User: The target is the tail completion protein gp17 from Pseudomonadota: MEEDLRALLIADAGVAAAVAARVSWGGRPQGSDLPAILLHLVARPGAHLLDGPSGLVESRVQVDCWGRTYAGAKLAARAAERALDGFGRVGSGVIGGTRFQGIFRIVSRDMSEARIVDGGDVVEQLFATSMDFSIRHQEEP

The starting design is a 66-residue minibinder: MPNYSEEQLEFMDKLYRLYYVAKYGTLEELKALFEELGFDPDEAAKLAKDFKDNYEQRKEEIEANQ

In silico complex, binder last:
């Protein structure tokens, strides 16, 4: 699922315009690589939950959209939301080895991060919009 | 492979239009464009100010994404 979700985002025209191919699992934002999208698996059902009638799994993914400017982070988040929200409800929903049955946004929140040096001066201000998504998926045979 | 929708292509076009309006347009025109991108009026006003204040950095970022 993880590689195929990243591929979905990278293939989106709006996401590419906002962050190019700077979509990755895990890690932390670095100033030279912004704007960027960071993906984190928040929850995945245990192996016994994969035994549903169709092999359907629901995963929770946090999508952190980072930018050097407020607008940069927000535009990346809007692009990611448009790419993900509702995906798999129409059409095959298949990307690589994953069949996506439905993706929807649960929540969105704004964040910022500042680096402070001795004396209290801000060295760098980074901005993020963080979104949680519910992802229903199954593995292709 | 996922198919690009006409809606996705229109969204990308609006992202590029932000730079034109930031350079040649008014703050009100820029706000209106952010509203077309789906942002609430108060959020669009904040985005327009931020985008115009940081125009050179935003231009460099979109050119690097090509």

Where does it sit?

Model: The structures and binding effects here are all model predictions, so experiments might show something different. The binder covers a helical patch of the target where small residues, including A13, G14, A17, A71 and A79, lie alongside L75. The target's D12, T69, Y70, K74, R78 and R82 add polar and charged groups. Binder helix 1 lies across the small residues, while helix 3 meets the target around Y70. Each design is compared with its parent, the best design up to that point.

User: Does F51I reduce binding to the target?

Model: Yes, it reduces predicted binding. In the parent, F51 on helix 3 rests against target A71 and L75. With isoleucine there is no reliable placement of the binder, possibly because the shorter, branched side chain cannot fill the ring's space. F51 stays.

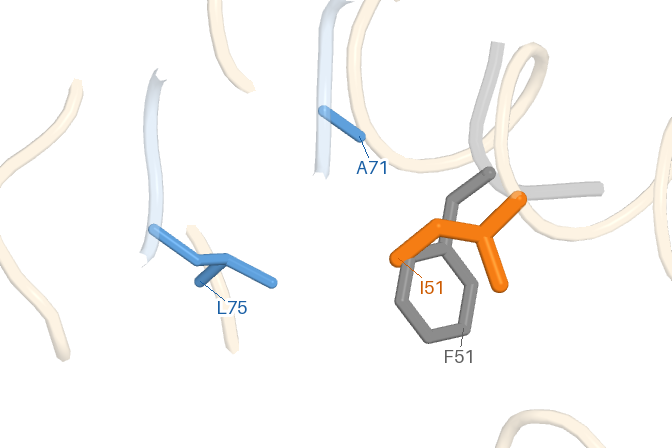
F51I beside target A71 and L75, with the old side chain gray, the new one orange and target residues blue. Dashes in these pictures mark polar contacts in a single prediction; some don't hold up in repeat predictions, and the text doesn't count them.

User: Describe how the F39S variant binds the target compared with the parent.

Model: It is predicted to bind far more weakly and is dropped. The binder's loop residue F39 lies against target K74 and R78, whose long carbon stems can support a ring. Serine probably offers too little surface, and the binder's position becomes uncertain.

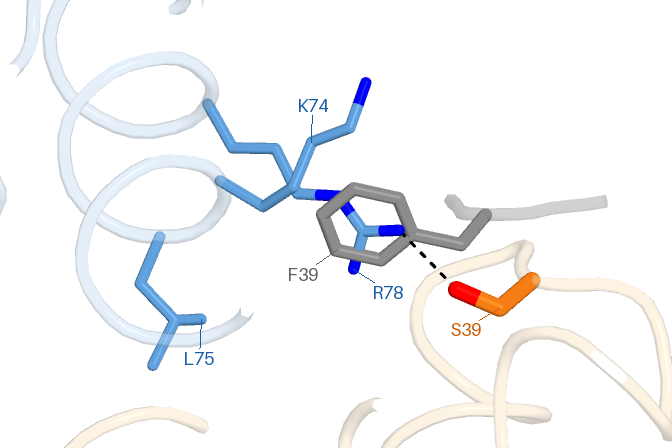
F39S with target K74, L75 and R78.

User: Is D13E a neutral change as far as binding goes?

Model: No, it is predicted to be beneficial, and this design becomes the parent. Neither residue at this helix 1 position holds a contact with the target, and binder P2 loses its contact with target A11. The contacts do not explain the gain.

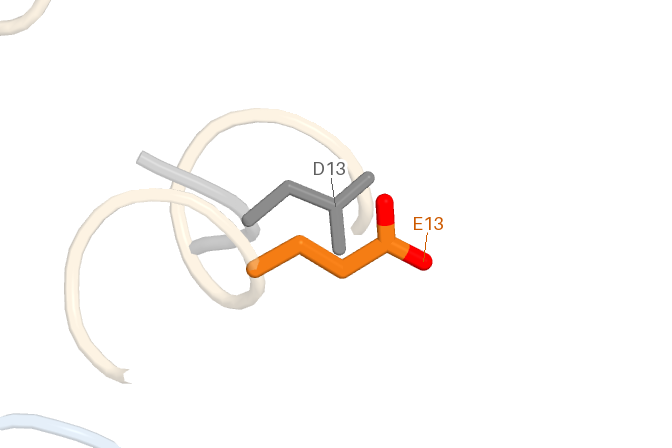
D13E, with no target residue near enough to draw.

User: Does R58L make this a better binder?

Model: Yes, in the predictions it does, and it is carried forward. The arginine on binder helix 3 only grazes target T69, whereas leucine settles against it. A compact hydrophobic side chain may suit threonine's methyl group better. The gain comes despite binder E43 now lying near the similarly charged target D110.

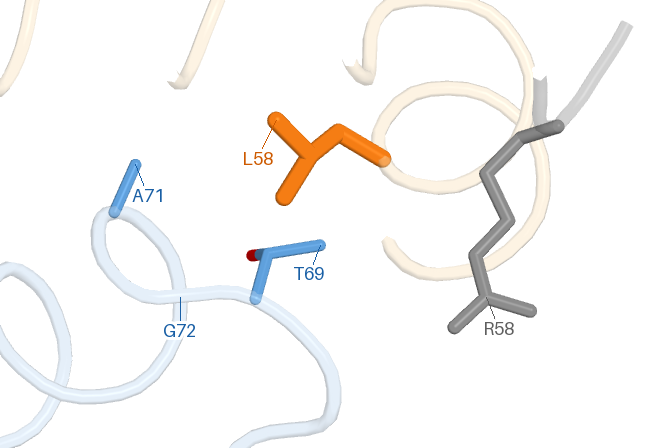
R58L with target T69, A71 and G72, the old binder overlaid on the new pose.

User: Does L33A+A45M+E60A favour binding or disfavour it?

Model: It favours predicted binding, so all three mutations join the parent. Binder position 33 on helix 2 and positions 45 and 60 on helix 3 have no lasting target contact before or after. An effect on the binder's own fold is possible, but no single mutation can be credited.

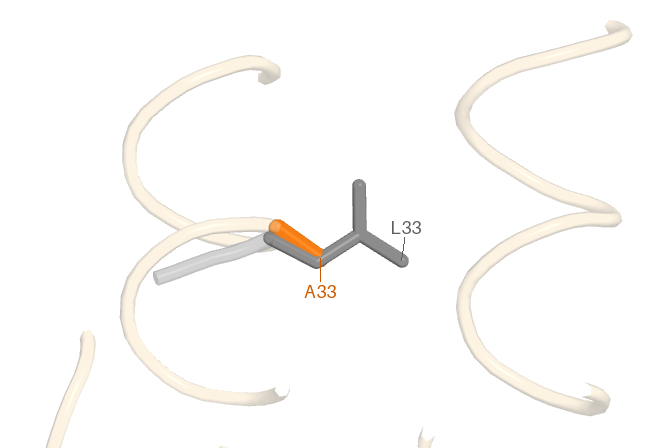
L33A, with no target residue within drawing range.

User: Does K46I reduce binding?

Model: No, predicted binding holds, and the parent is unchanged. Both side chains on helix 3 lean on target Y70, suggesting that this contact depends on carbon surface more than on lysine's charge.

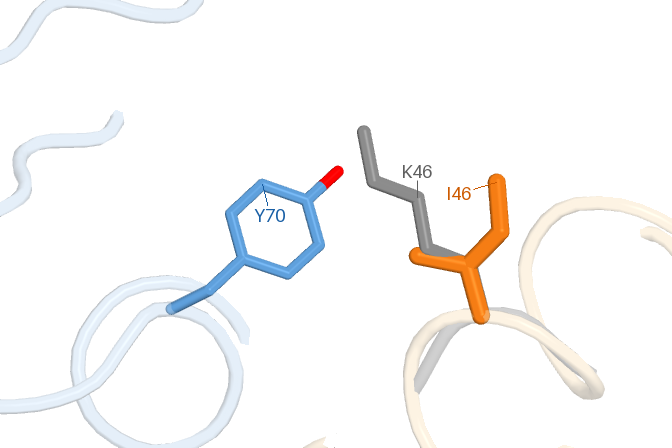
K46I beside target Y70.

User: Describe how Q8L+F11Y+Y16F binds compared with the parent.

Model: It is expected to bind about as well and is not adopted. On binder helix 1, Q8L trades a hydrogen bond to target D12 for contact with target R82. F11Y keeps target G14 and R82 but loses R78 and A79, and Y16F leaves target A17. Elsewhere, binder N65 reaches A17 while binder L15 leaves target L75. Gains and losses may cancel.

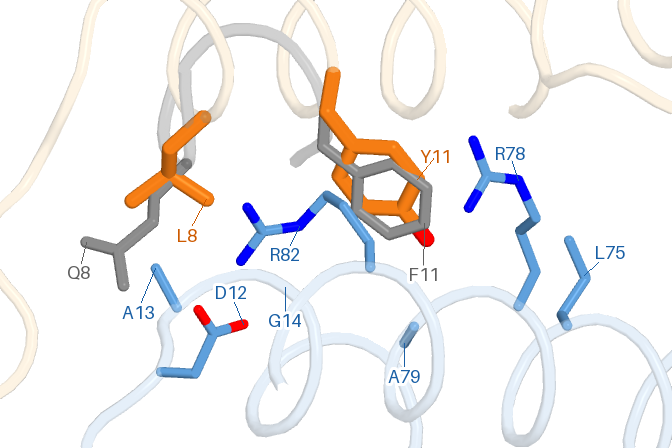
F11Y and Q8L with target D12, G14, R78, A79 and R82 among the residues drawn.

User: Is N54L neutral for binding?

Model: No, it is predicted to be highly detrimental, so N54 stays. This helix 3 asparagine sits against target T69, and the leucine variant has no dependable pose. Leucine helps beside the same threonine at binder position 58, so local shape or polarity may matter, but the contacts leave the cause open.

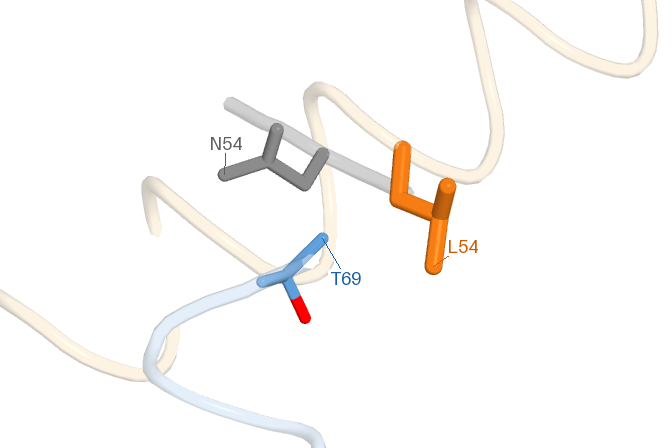
N54L beside target T69.

User: Does Y16F alone make this a better binder?

Model: No, its computed binding is no different, and the parent keeps Y16. The helix 1 ring's contact with target A17 becomes fainter, suggesting that neither the hydroxyl nor a snug fit here contributes much.

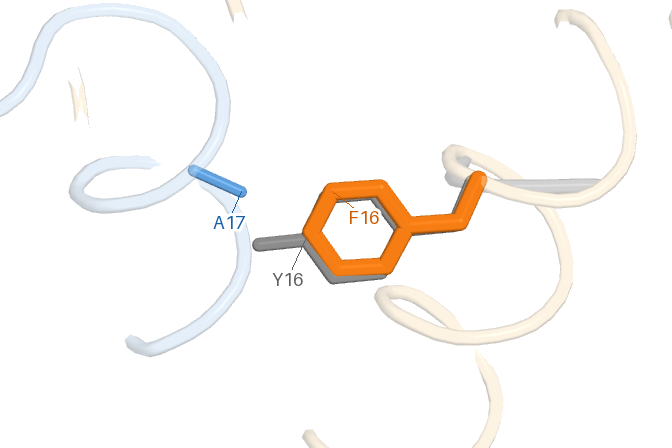
Y16F beside target A17.

User: Does L15Q+Y19L+I62F favour binding or disfavour it?

Model: It favours modelled binding and becomes the parent. On helix 1, L15Q gives up target A17 and L75 to lie against target G14 and hydrogen-bond to its backbone, which glycine leaves accessible. On helix 3, I62F turns a glancing contact with A17 into packing against both A17 and L75. Binder N65 also gains A17, while position 19 stays off the interface. The ring may take over the old leucine's role, though the mutations' contributions cannot be separated.

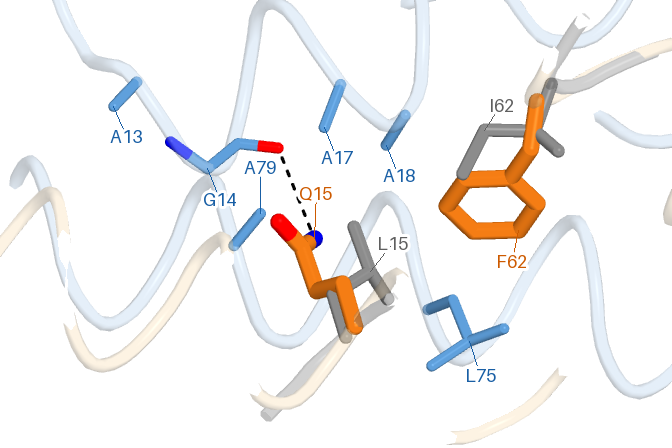
L15Q and I62F with target A13, G14, A17, A18, L75 and A79.

User: Does K52M+L58H+F62L reduce binding?

Model: Yes, predicted binding falls, and the parent stands. F62L loses target L75 and only brushes A17, while binder Q15 stops packing against target G14. L58H gains a hydrogen bond to target T69 and closer contact with T69 and A71. Binder position 52 has no persistent contact either way. Losing the ring plausibly outweighs the histidine's gains, but that effect is not isolated.

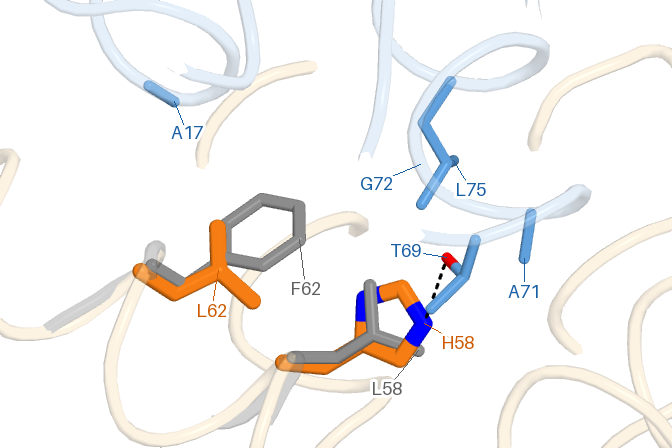
L58H and F62L with target A17, T69, A71, G72 and L75.

User: Describe how D50A binds compared with the parent.

Model: It is predicted to bind much as the parent does, so D50 remains. The helix 3 aspartate hydrogen-bonds to the backbone of target Y70 and A71, which alanine merely skims. Binder E43 also stops packing against Y70, while binder L58 gains A71. The hydrogen bonds may do little more than repay the cost of taking aspartate out of water.

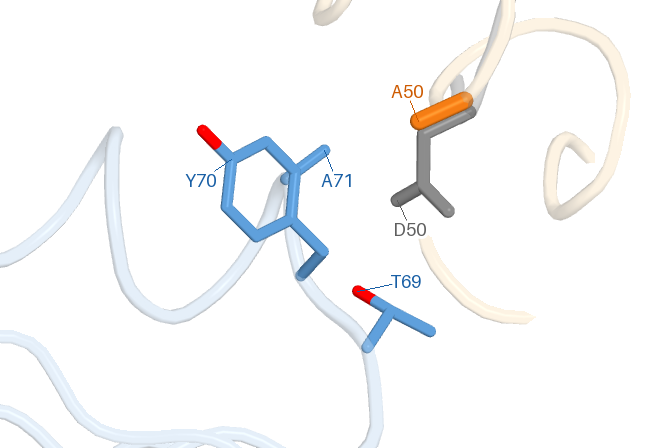
D50A with target T69, Y70 and A71.

User: Is M12L+L18Y+F51Y a neutral change?

Model: No, it is strongly detrimental to predicted binding and is discarded. On helix 1, M12L loses target A13 and L18Y loses target L75, while binder Y4 and Q8 let go of target A13 and D12 respectively. F51Y keeps L75 and adds target A71. New contacts elsewhere, including a salt bridge from binder E43 to target K74, apparently cannot offset the loosening of helix 1. No one mutation can be blamed.

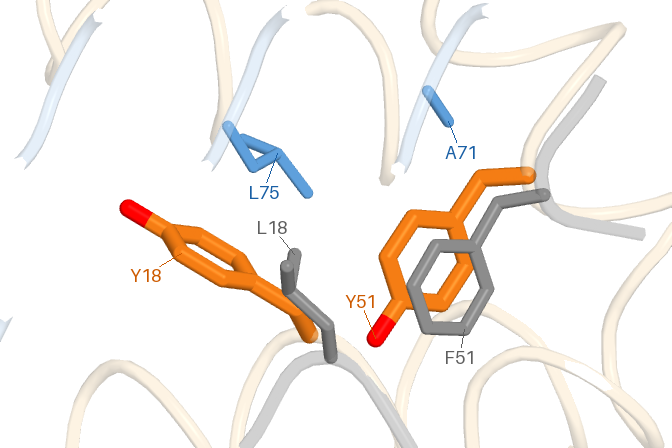
F51Y and L18Y with target A71 and L75.

User: Does F11K make this a better binder?

Model: No, the prediction is a far worse one, so F11 stays. From helix 1, its ring spans target G14, R78, A79 and R82. Lysine keeps only G14 and adds a salt bridge to target D12. Binder Q8 and Q15 lose their hydrogen bonds, and binder K14 ends up near the positive target R82. One ion pair seems a poor substitute for broad aromatic packing.

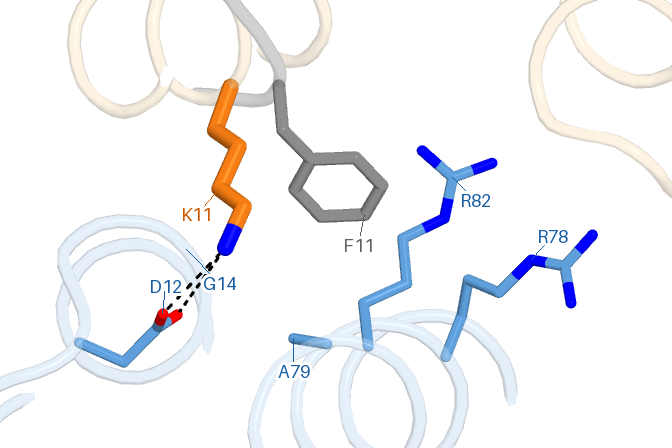
F11K with target D12, G14, R78, A79 and R82.

User: Does E7N favour binding or disfavour it?

Model: Neither, the predictions suggest, and the parent retains E7. Its salt bridge from helix 1 to target R82 becomes a hydrogen bond, so a neutral polar partner appears sufficient.

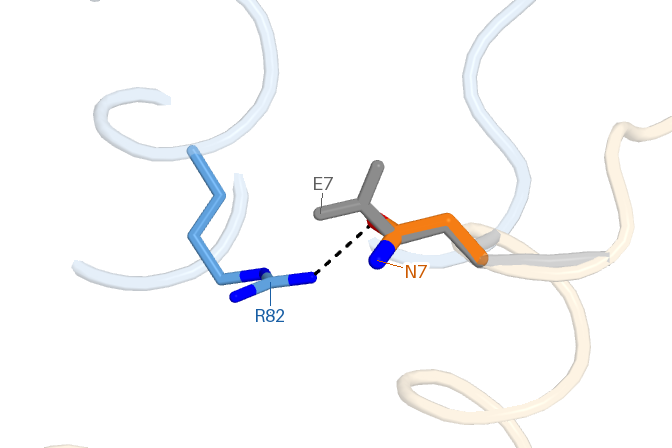
E7N beside target R82.

User: Does F11A+E43K+E61K reduce binding?

Model: Yes, predicted binding drops sharply, and the design is set aside. In the parent, F11 makes its broad contact, E43 hydrogen-bonds to target Y70, and E61 touches target P35 and forms a salt bridge with target R68. The variant docks differently: its A11 meets target A20, its K43 pairs with target E3 and D4, and its K61 reaches target A83, D85 and F87. Removing the ring while reversing two helix 3 charges probably undermines the original fit.

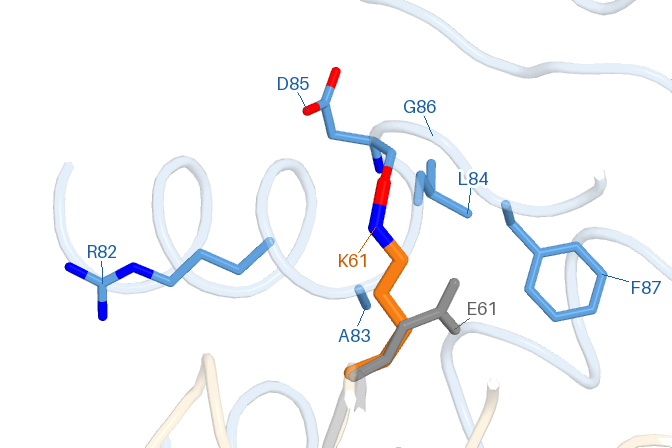
E61K with target residues R82 through F87, the old binder overlaid on the new pose.

User: Describe how K46V binds compared with the parent.

Model: Its expected binding is about the same, and it is not kept. Valine touches target Y70 just as lysine and isoleucine do, again suggesting that the charge is dispensable.

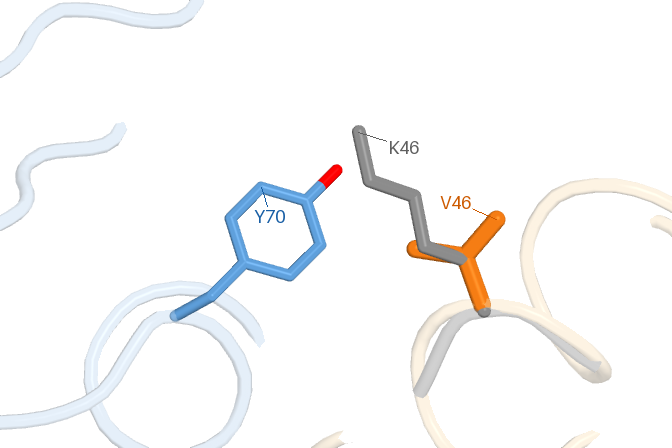
K46V beside target Y70.

User: Is F11Y+L58G+N65D neutral for binding?

Model: No, it is predicted to be very detrimental and is not carried forward. In the parent, F11 fills its usual site, L58 lightly touches target T69, A71 and G72, and N65 hydrogen-bonds to target R22 and the backbone of A17 and A18. The variant cannot be placed reliably. Glycine may destabilise helix 3, and aspartate lacks asparagine's hydrogen-bond donor. F11Y is tolerated in an earlier combination, but its share here is unknown.

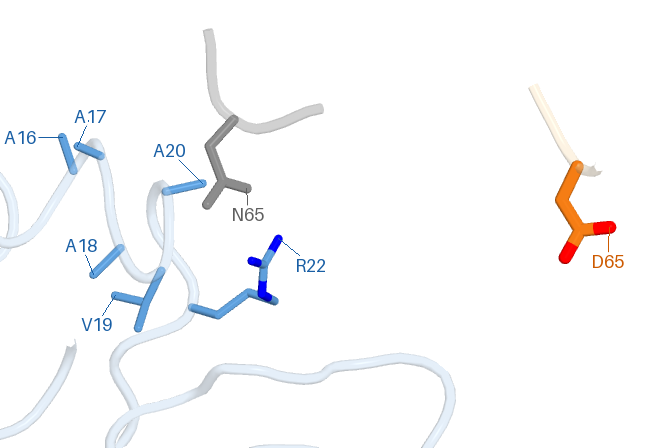
N65D with target A16 through A20 and R22, the variant overlaid on the parent's pose.

User: Which design is best overall?

Model: The one carrying D13E+L15Q+Y19L+L33A+A45M+R58L+E60A+I62F is predicted to bind far better than the start, with a confidently modelled interface: MPNYSEEQLEFMEKQYRLLYVAKYGTLEELKAAFEELGFDPDEAMKLAKDFKDNYEQLKAEFEANQ

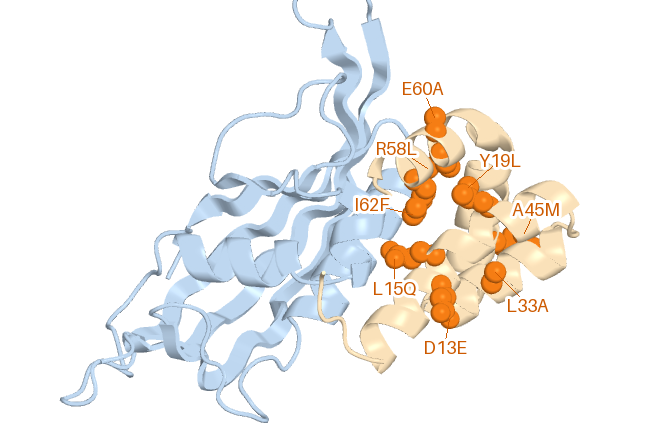
The final complex, with the target pale blue, the binder pale orange and side chains that differ from the start as orange spheres.

User: What does this target want from a binder?

Model: The predictions favour aromatic rings laid over the target's small residues, its L75 and the stems of its basic side chains. That means phenylalanine at binder positions 11, 39 and 51, and probably 62, though the evidence there comes from combined mutations. Beside target T69, they favour asparagine over leucine at binder position 54, and leucine over arginine at 58.

The best design also uses hydrophobic M12 and L18 to seat helix 1, and the amides Q15 and N65 to reach target backbone, although none is tested alone. Binder positions 7, 16, 46 and 50 tolerate the substitutions tried.

The predictions argue against replacing the key rings with smaller or charged side chains. They also disfavour the combinations that loosen helix 1, reverse the charges of binder E43 and E61, or bring glycine and aspartate into helix 3 at positions 58 and 65. A new salt bridge is not expected to make up for lost packing at the centre of this site.